The target is an N-acetyltransferase domain-containing protein from Streptomyces.

Target sequence: MTTPHPHAVRGDAEQQTIHDCSLLLRSAVAADVPAVEALHTRCSPHTLYRRYHAPVHGAPRMLLKHFLAGHSDYFVVTTPSSQAIALGEFAPATRGQQPQLALMVEDAWQRRGIGTWLTRRILHTAARARLRTVYADVLGENAPALQHFHGFGGVVQSWEQGTAQLAIPVAEQDTPLQDHDGPMAKPAAAT

Starting minibinder: FIPSYYLAKQIVRAATFEKPDVEWSKEDVKATKEVDNGDGTATVTYTVTSGDKSDSYDFDLIIPQ

Predicted complex (target, then binder):
């Protein structure tokens, strides 16, 4: 069994060049904790507040607990120097809660398509798990996130204390933009 | 430090004890301890309860001005 490595081991890694940088999107592992902590220290308080709906200082300990326990699927986007610049979470349904997603992109990297890349990866993961809907909780003041998820067909299903719960349909997802080690043949009736 | 809806939801999701198949309430999650760290942050302990079981989670939060 090979040791985990971004290029060699995961088989699920995707690469894109964004902002003149070769970025890698992959599943996160426990060894990524220091990079995820560093990501949080570089994020502005505004970015952290929009992600956690609380004025957190640094990476929440609860996030790290979930990371280590493996209760959610986490995805990181990393630079060639292995800095994490974005983090995605796909949380399965549990304890009477619907499946959820959340994501955070470092301020300097925002609005460059990284959020779209993470969202597509999470929805693809949800489709493989045979889910038809994934949910996101978004502060009503967070217009960029509302617009982003609306672009994925997200619809506000309910409101709680200024937080919108968006229902995001899981449709058949296209493969990543890159042509690489191919997925299975898909049904001829893809729409 | 009243927890936001989202934060309470995530704390419930994190709890290690088995919850009944009923909908959770935000009143199941309360701040039970606050420690001023002296640097503009506080460590807040949120506790989630179900019957006689409970779990607690600490958050480092920026103190409002």
């Amino acid at each position: 069994m090979t040791t985990p490595h971004p290029h060699a081991v995961r088989g699920d890694a995707e690469q894109q060049t964004i902002h003149d940088c070769s970025l890698l999107l992959r599943s996160a592992v426990a060894a990524d904790v220091p990079a995820v902590e560093a990501l949080h220290t570089r994020c502005s308080p505004h970015t952290l507040y929009r992600r956690y709906h609380a004025p957190v200082h640094g990476a929440p300990r609860m996030l790290l607990k979930h990371f280590l326990a493996g209760h959610s699927d986490y995805f990181v986007v990393t630079t060639p120097s292995s800095q994490a610049i974005a983090l995605g979470e796909f949380a399965p349904a549990t304890r009477g809660q619907q499946p959820q997603l959340a994501l955070m992109v470092e301020d300097a990297w925002q609005r460059r398509g990284i959020g779209t890349w993470l969202t597509r990866r999470i929805l693809h993961t949800a489709a493989r798990a045979r889910l038809r809907t994934v949910y996101a909780d978004v502060l009503g003041e967070n217009a960029p996130a509302l617009q982003h998820f609306h672009g994925f067909g997200g619809v506000v299903q309910s409101w709680e204390q200024g937080t919108a719960q968006l229902a995001i349909p899981v449709a058949e997802q296209d493969t990543p933009l890159q042509d690489h080690d191919g997925p299975m043949a898909k049904p001829a009736a893809a729409t | 430090f009243i927890p936001s809806y989202y934060l309470a939801k995530q704390i419930v999701r994190a709890a290690t004890f088995e919850k009944p198949d009923v909908e959770w309430s935000k009143e199941d999650v309360k701040a039970t301890k606050e420690v001023d760290n002296g640097d503009g942050t506080a460590t807040v302990t949120y506790t989630v309860t179900s019957g006689d079981k409970s779990d607690s989670y600490d958050f480092d939060l920026i103190i409002p001005q």

The structures and binding effects described here, however plausible, are computed predictions, not measurements.

The first design made the change T16D in the binder's first helix, where Thr16 had no steady target contact. By the model's reckoning, it bound about as well as the template, the best design so far. Asp16 found no lasting partner either, and the starting sequence remained the template.

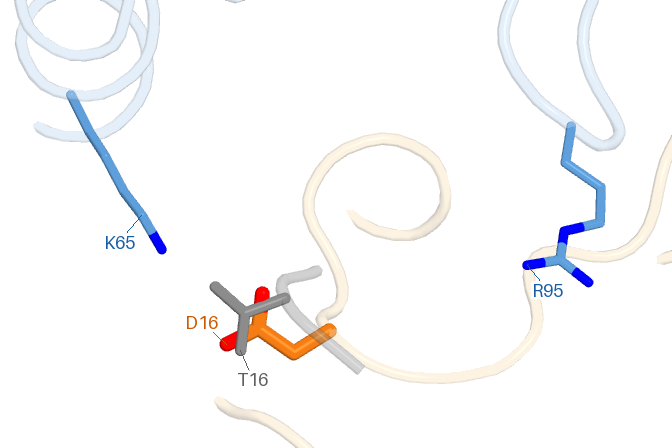
T16D near target Lys65 and Arg95, with the old side chain gray, the new one orange and target residues blue. These views use one predicted model apiece and draw its polar contacts as dashes; the description keeps to bonds found in a majority of the models.

I11K replaced a helix isoleucine that rested against target Met62. The binder bearing it was predicted to underperform the template badly. No reliable pose emerged, but a charge probably suits this hydrophobic site poorly.

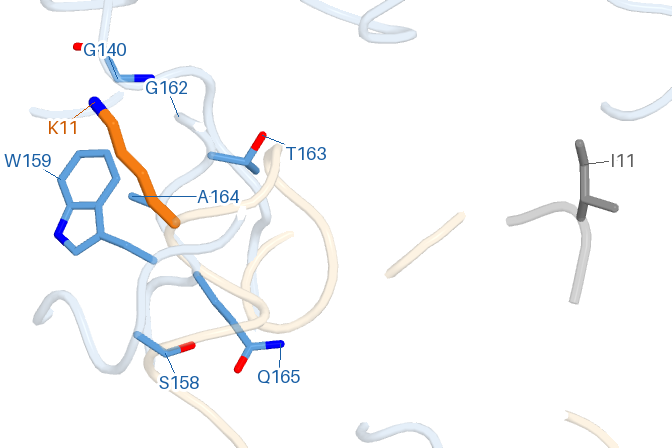
I11K laid onto the template's pose, with target residues including Trp159, Thr163 and Gln165.

D58E lengthened an acid in the binder's third strand that lay against target Arg61 and formed a salt bridge with it. Predicted affinity moved upward, and this design became the template. Glu58 kept the bridge without the close packing, so its longer reach may have allowed a more comfortable pairing.

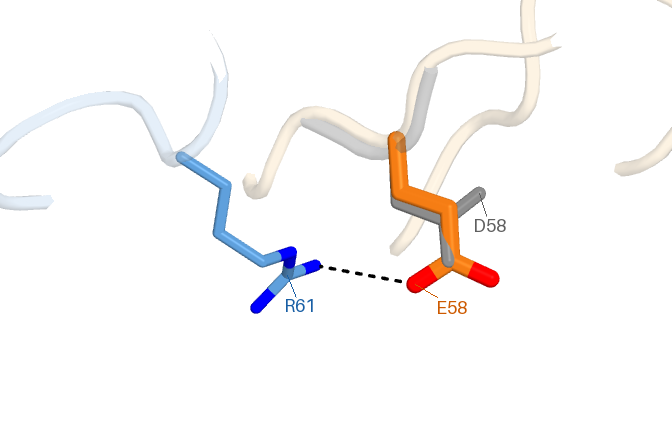
D58E beside target Arg61.

K9E+D60V altered both helix and strand. Lys9 had touched target Gln97 and formed a salt bridge with target Asp137, while Asp60 had a backbone hydrogen bond to target His57. The model judged this a stronger binder, and both changes were carried forward. Glu9 lost the bridge but added a hydrogen bond to Gln97. Val60 kept the backbone bond and also leaned on His57. Either change could have supplied the gain.

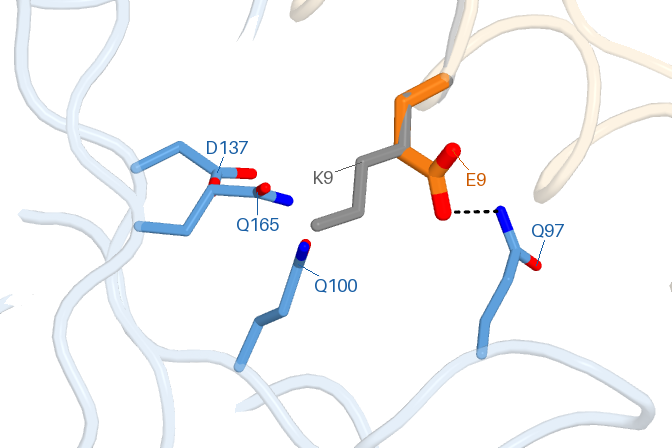
K9E with target Gln97, Gln100, Asp137 and Gln165.

Y57D removed a third-strand ring that sat against target Met62. This design fell far short of the template in the predictions. Asp57 still touched Met62 and gained a hydrogen bond to target His66, so its contacts did not readily explain the drop. A small charged group may have been poor cover for methionine, and binder Ala14 also lost touch with Met62.

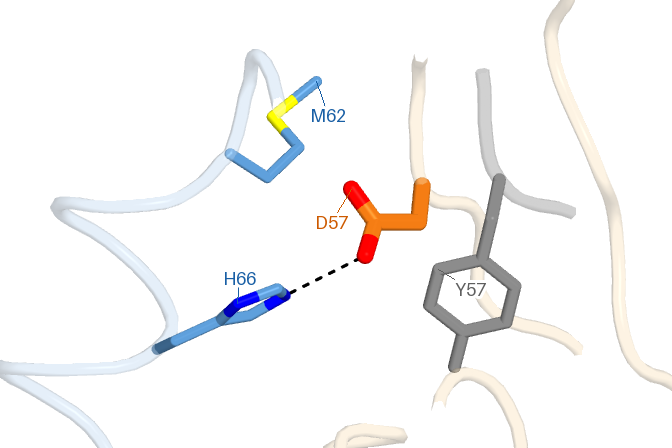
Y57D with target Met62 and His66.

F59M+L61W changed a pair of hydrophobic strand residues. Phe59 had lain against target Pro60 and Met62, and Leu61 against target Pro55 and Val56. Computed affinity dropped sharply. Met59 shifted to target Val56 and Pro60, Trp61 shifted to target Ala54 and Pro55, and binder Ser4 lost its hold on target His53. The new shapes may have unseated the binder, though neither change could be blamed alone.

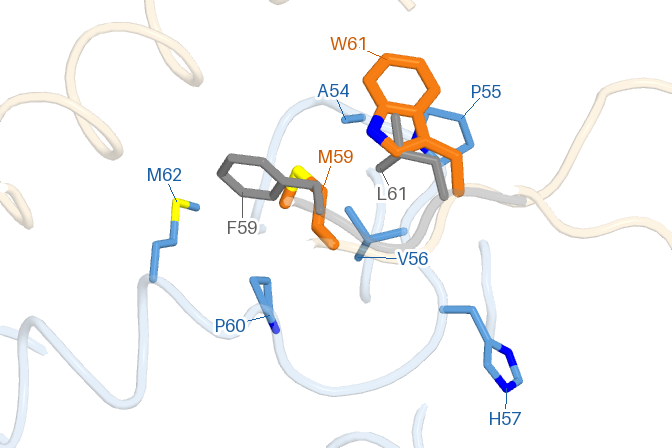
F59M+L61W with target Ala54, Pro55, Val56, His57, Pro60 and Met62.

E9V replaced the glutamate that touched target Gln97 and hydrogen-bonded to it through both side chain and backbone. By the model's estimate, this was about as good a binder as the template, which stayed in place. Val9 kept only the backbone bond, suggesting that the glutamate side chain had contributed little overall.

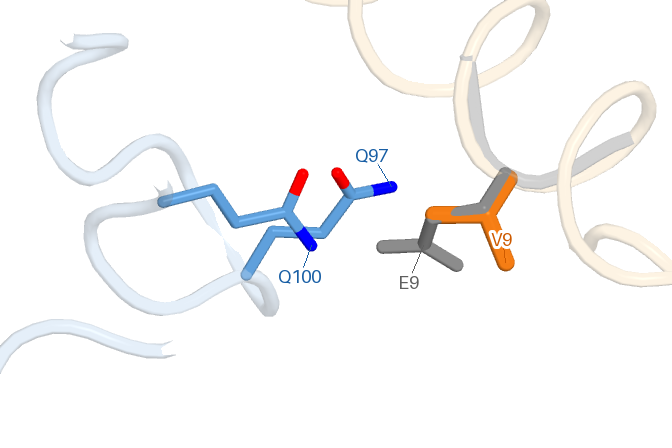
E9V with target Gln97 and Gln100.

E9K restored the original lysine in place of that same glutamate, the partner of target Gln97. The binder bearing it was predicted to outperform the template and took its place. Lys9 recovered the salt bridge to target Asp137, a likely source of the gain. Binder Arg13 also moved, hydrogen-bonding to target Ser72 and the His71 backbone and pairing with target Glu89. With the lysine back, the earlier gain from K9E+D60V could be attributed to Val60.

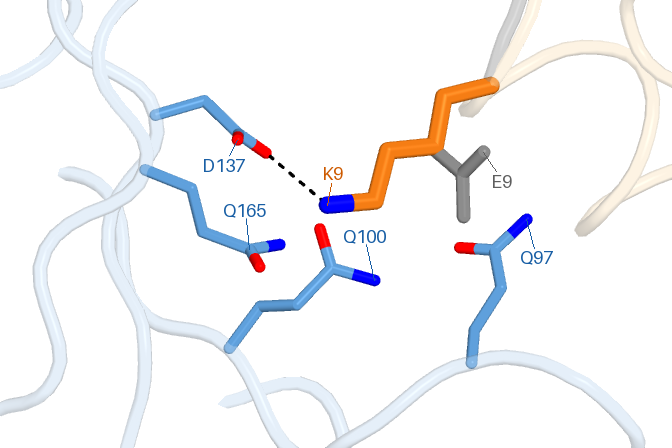
E9K with target Gln97, Gln100, Asp137 and Gln165.

Y6M replaced a helix tyrosine that hydrogen-bonded to target Arg51 and nestled against target Tyr52, His53 and Asp137. Predicted affinity fell steeply. Met6 still reached His53 and Asp137 but lost Arg51 and Tyr52. The site apparently favored a broad ring with a polar tip, and methionine offers neither.

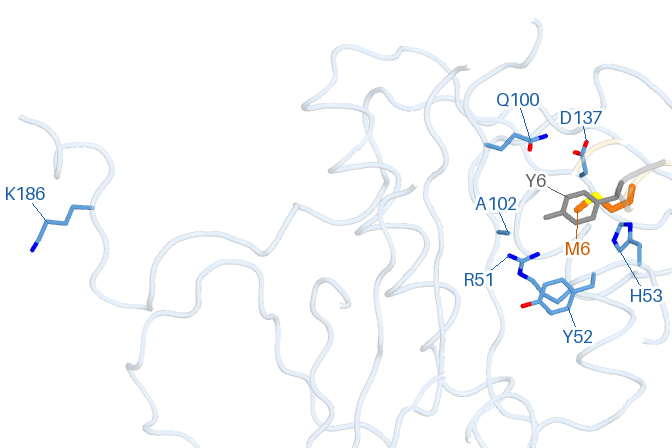
Y6M among target residues including Arg51, Tyr52, His53 and Asp137.

F59V shrank the strand residue that covered target Pro60 and Met62. The model rated it a much weaker binder than the template. Val59 only grazed target Val56 and was probably too short to fill the hydrophobic space.

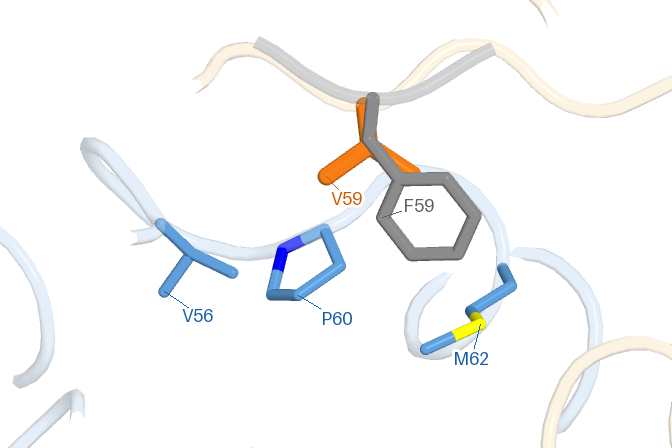
F59V with target Val56, Pro60 and Met62.

F59Y added a hydroxyl to the same ring over target Pro60 and Met62. This design trailed the template by a wide predicted margin. Tyr59 kept Pro60 but lost Met62, and binder Arg13 left target Glu89. Every replacement of Phe59 had lost Met62, suggesting a need for phenylalanine's particular shape and nonpolar edge.

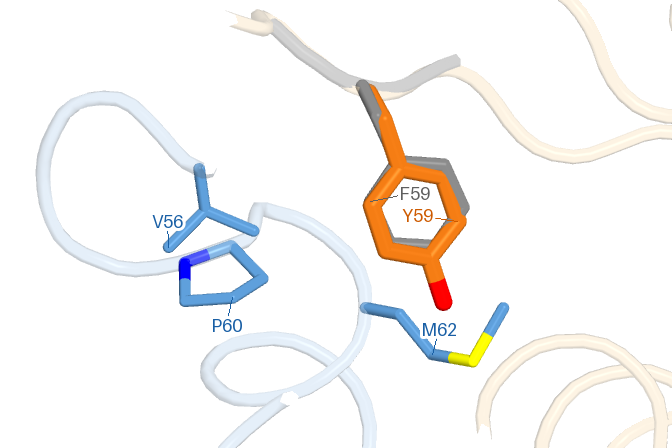
F59Y with target Val56, Pro60 and Met62.

E23Q neutralized a binder loop residue that only brushed target Arg95. Modelled affinity declined markedly. Gln23 made just a glancing contact with target Gly96, and binder Arg13 lost its bonds to target His71 and Ser72. A longer-range attraction to Arg95 may have mattered, but the local contacts did not explain so large an effect.

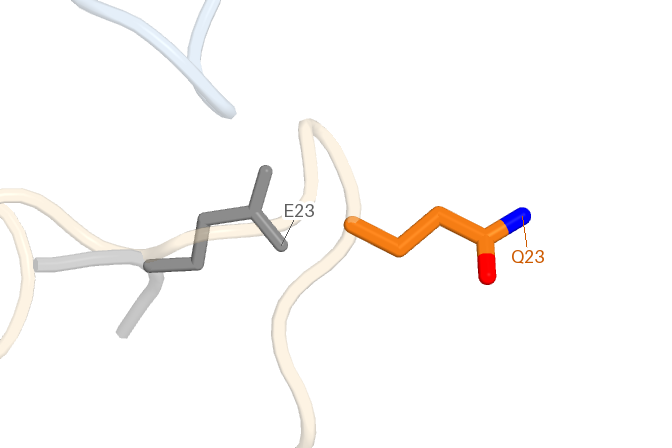
E23Q with the old binder laid onto the new pose and no target residue close enough to draw.

E58D+I62Y changed the third strand, where Glu58 paired with target Arg61 and Ile62 shared a backbone hydrogen bond with target Pro55. By the model's reckoning, it bound far more weakly than the template. Asp58 had no steady contact, while Tyr62 kept the backbone bond and spread over target Pro55, Val56 and His57. Losing the salt bridge fitted the earlier preference for glutamate, but the bulky tyrosine could also have been responsible.

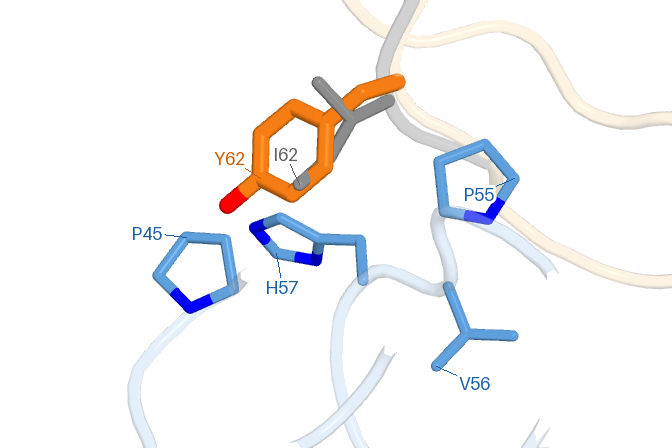
I62Y with target Pro45, Pro55, Val56 and His57.

Y5F+V12Q altered the helix, where Tyr5 lay against target Glu160, Gln161 and Thr163, and Val12 skimmed target Gln97. The binder bearing both was predicted to perform like the template, and neither was kept. Phe5 retained the packing and added a backbone hydrogen bond to Gln161, while Gln12 hydrogen-bonded to Gln97. The Tyr5 hydroxyl seemed dispensable, unless the changes offset each other.

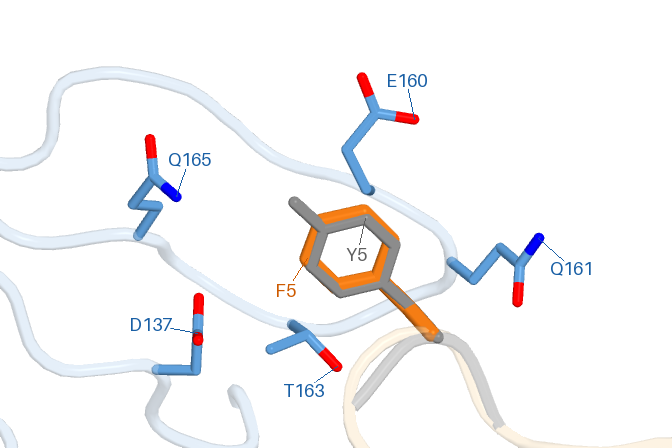
Y5F with target Asp137, Glu160, Gln161, Thr163 and Gln165.

I11R replaced Ile11, which by now made only faint contact with target Met62. Predicted affinity plunged. As with lysine, the model found no trustworthy pose. A long, positive side chain here may have disrupted the interface or the binder's own fold.

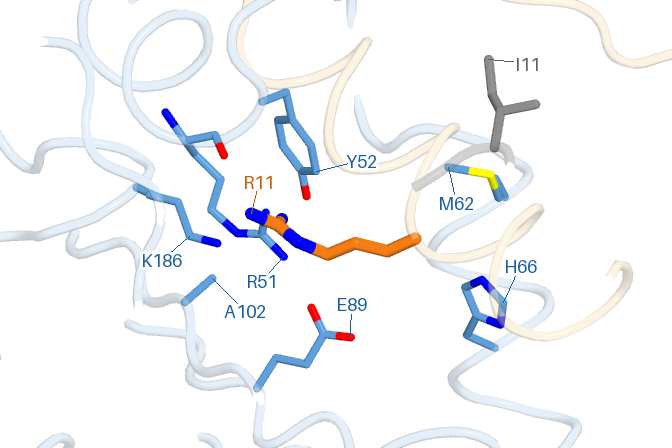
I11R laid onto the template's pose, with target residues including Tyr52, Met62 and His66.

R13Q removed the helix arginine that paired with target Glu89, touched target Ala91, and hydrogen-bonded to target Ser72 and the His71 backbone. The model made this a far weaker binder than the template. Gln13 bonded to target Gln97 and Gln100 instead. Shorter and uncharged, it presumably could not sustain the network around Glu89.

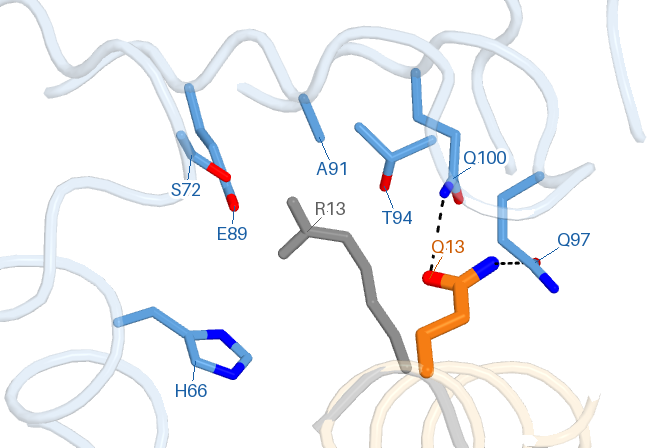
R13Q with target residues including Ser72, Glu89, Ala91, Gln97 and Gln100.

P20I changed a loop proline whose backbone hydrogen-bonded to target Arg95. This design performed much like the template in the predictions and was not adopted. Ile20 preserved the bond, which evidently did not require proline's ring.

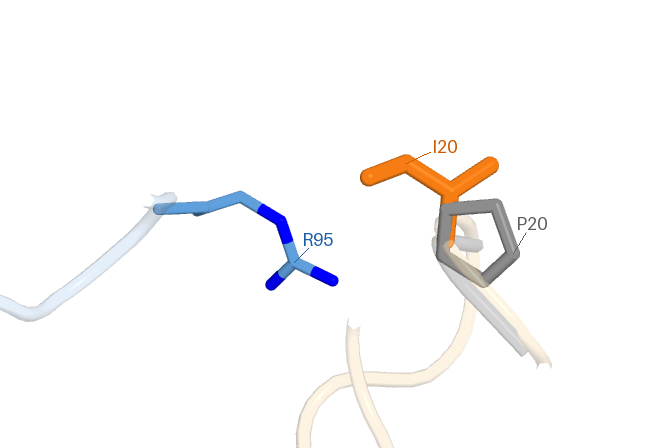
P20I beside target Arg95.

F17Y+V60D changed Phe17, which lay against target His66, His71 and Thr94, and Val60, which touched target His57 and bonded to its backbone. Computed affinity hardly moved, and the template stood. Tyr17 kept the packing and hydrogen-bonded to the His71 backbone, while binder Arg13 lost its own bond there. Asp60 kept the backbone bond but traded His57 packing for a salt bridge to target Arg61. These exchanges may have cancelled out.

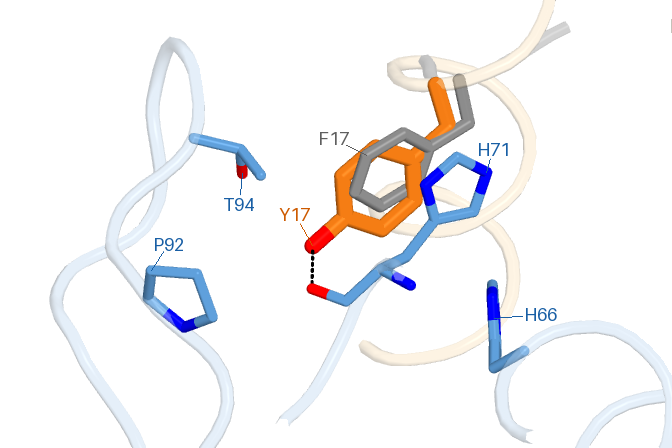
F17Y with target His66, His71, Pro92 and Thr94.

The best design overall was the one produced by E9K, which differed from the start only by D58E+D60V. It was predicted to bind far better than the starting binder, with a confidently modelled interface.

Final sequence: FIPSYYLAKQIVRAATFEKPDVEWSKEDVKATKEVDNGDGTATVTYTVTSGDKSDSYEFVLIIPQ

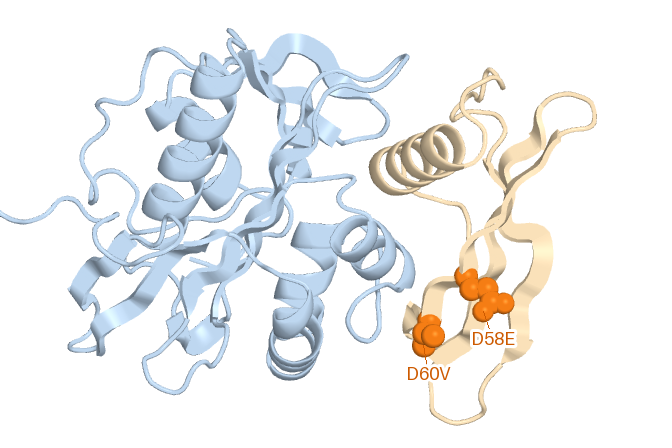
The final complex, with the target pale blue, the binder pale orange and the side chains that differ from the start as orange spheres.

Against this target, the predictions favored a helix and a strand working together. On the binder's helix, they favored Tyr6 against target Arg51 and Tyr52, Lys9 paired with target Asp137, and Arg13 reaching target Glu89. On its strand, they favored Glu58 paired with target Arg61, Phe59 over target Pro60 and Met62, and Val60 against target His57. Backbone hydrogen bonds from binder positions 60 and 62 to target His57 and Pro55 secured that strand.

Binder positions 16 and 20 tolerated the changes tried, as did 5, 12 and 17 within paired changes. The predictions argued against a positive charge at binder position 11, aspartate in place of Tyr57, glutamine in place of Glu23, and even a close substitute for Phe59. Larger rings at binder positions 61 and 62 remained suspect, though neither was tested alone. Added hydrogen bonds did not reliably improve predicted binding, and keeping the hydrophobic fit around target Met62 and the salt bridges on helix and strand appeared to matter more.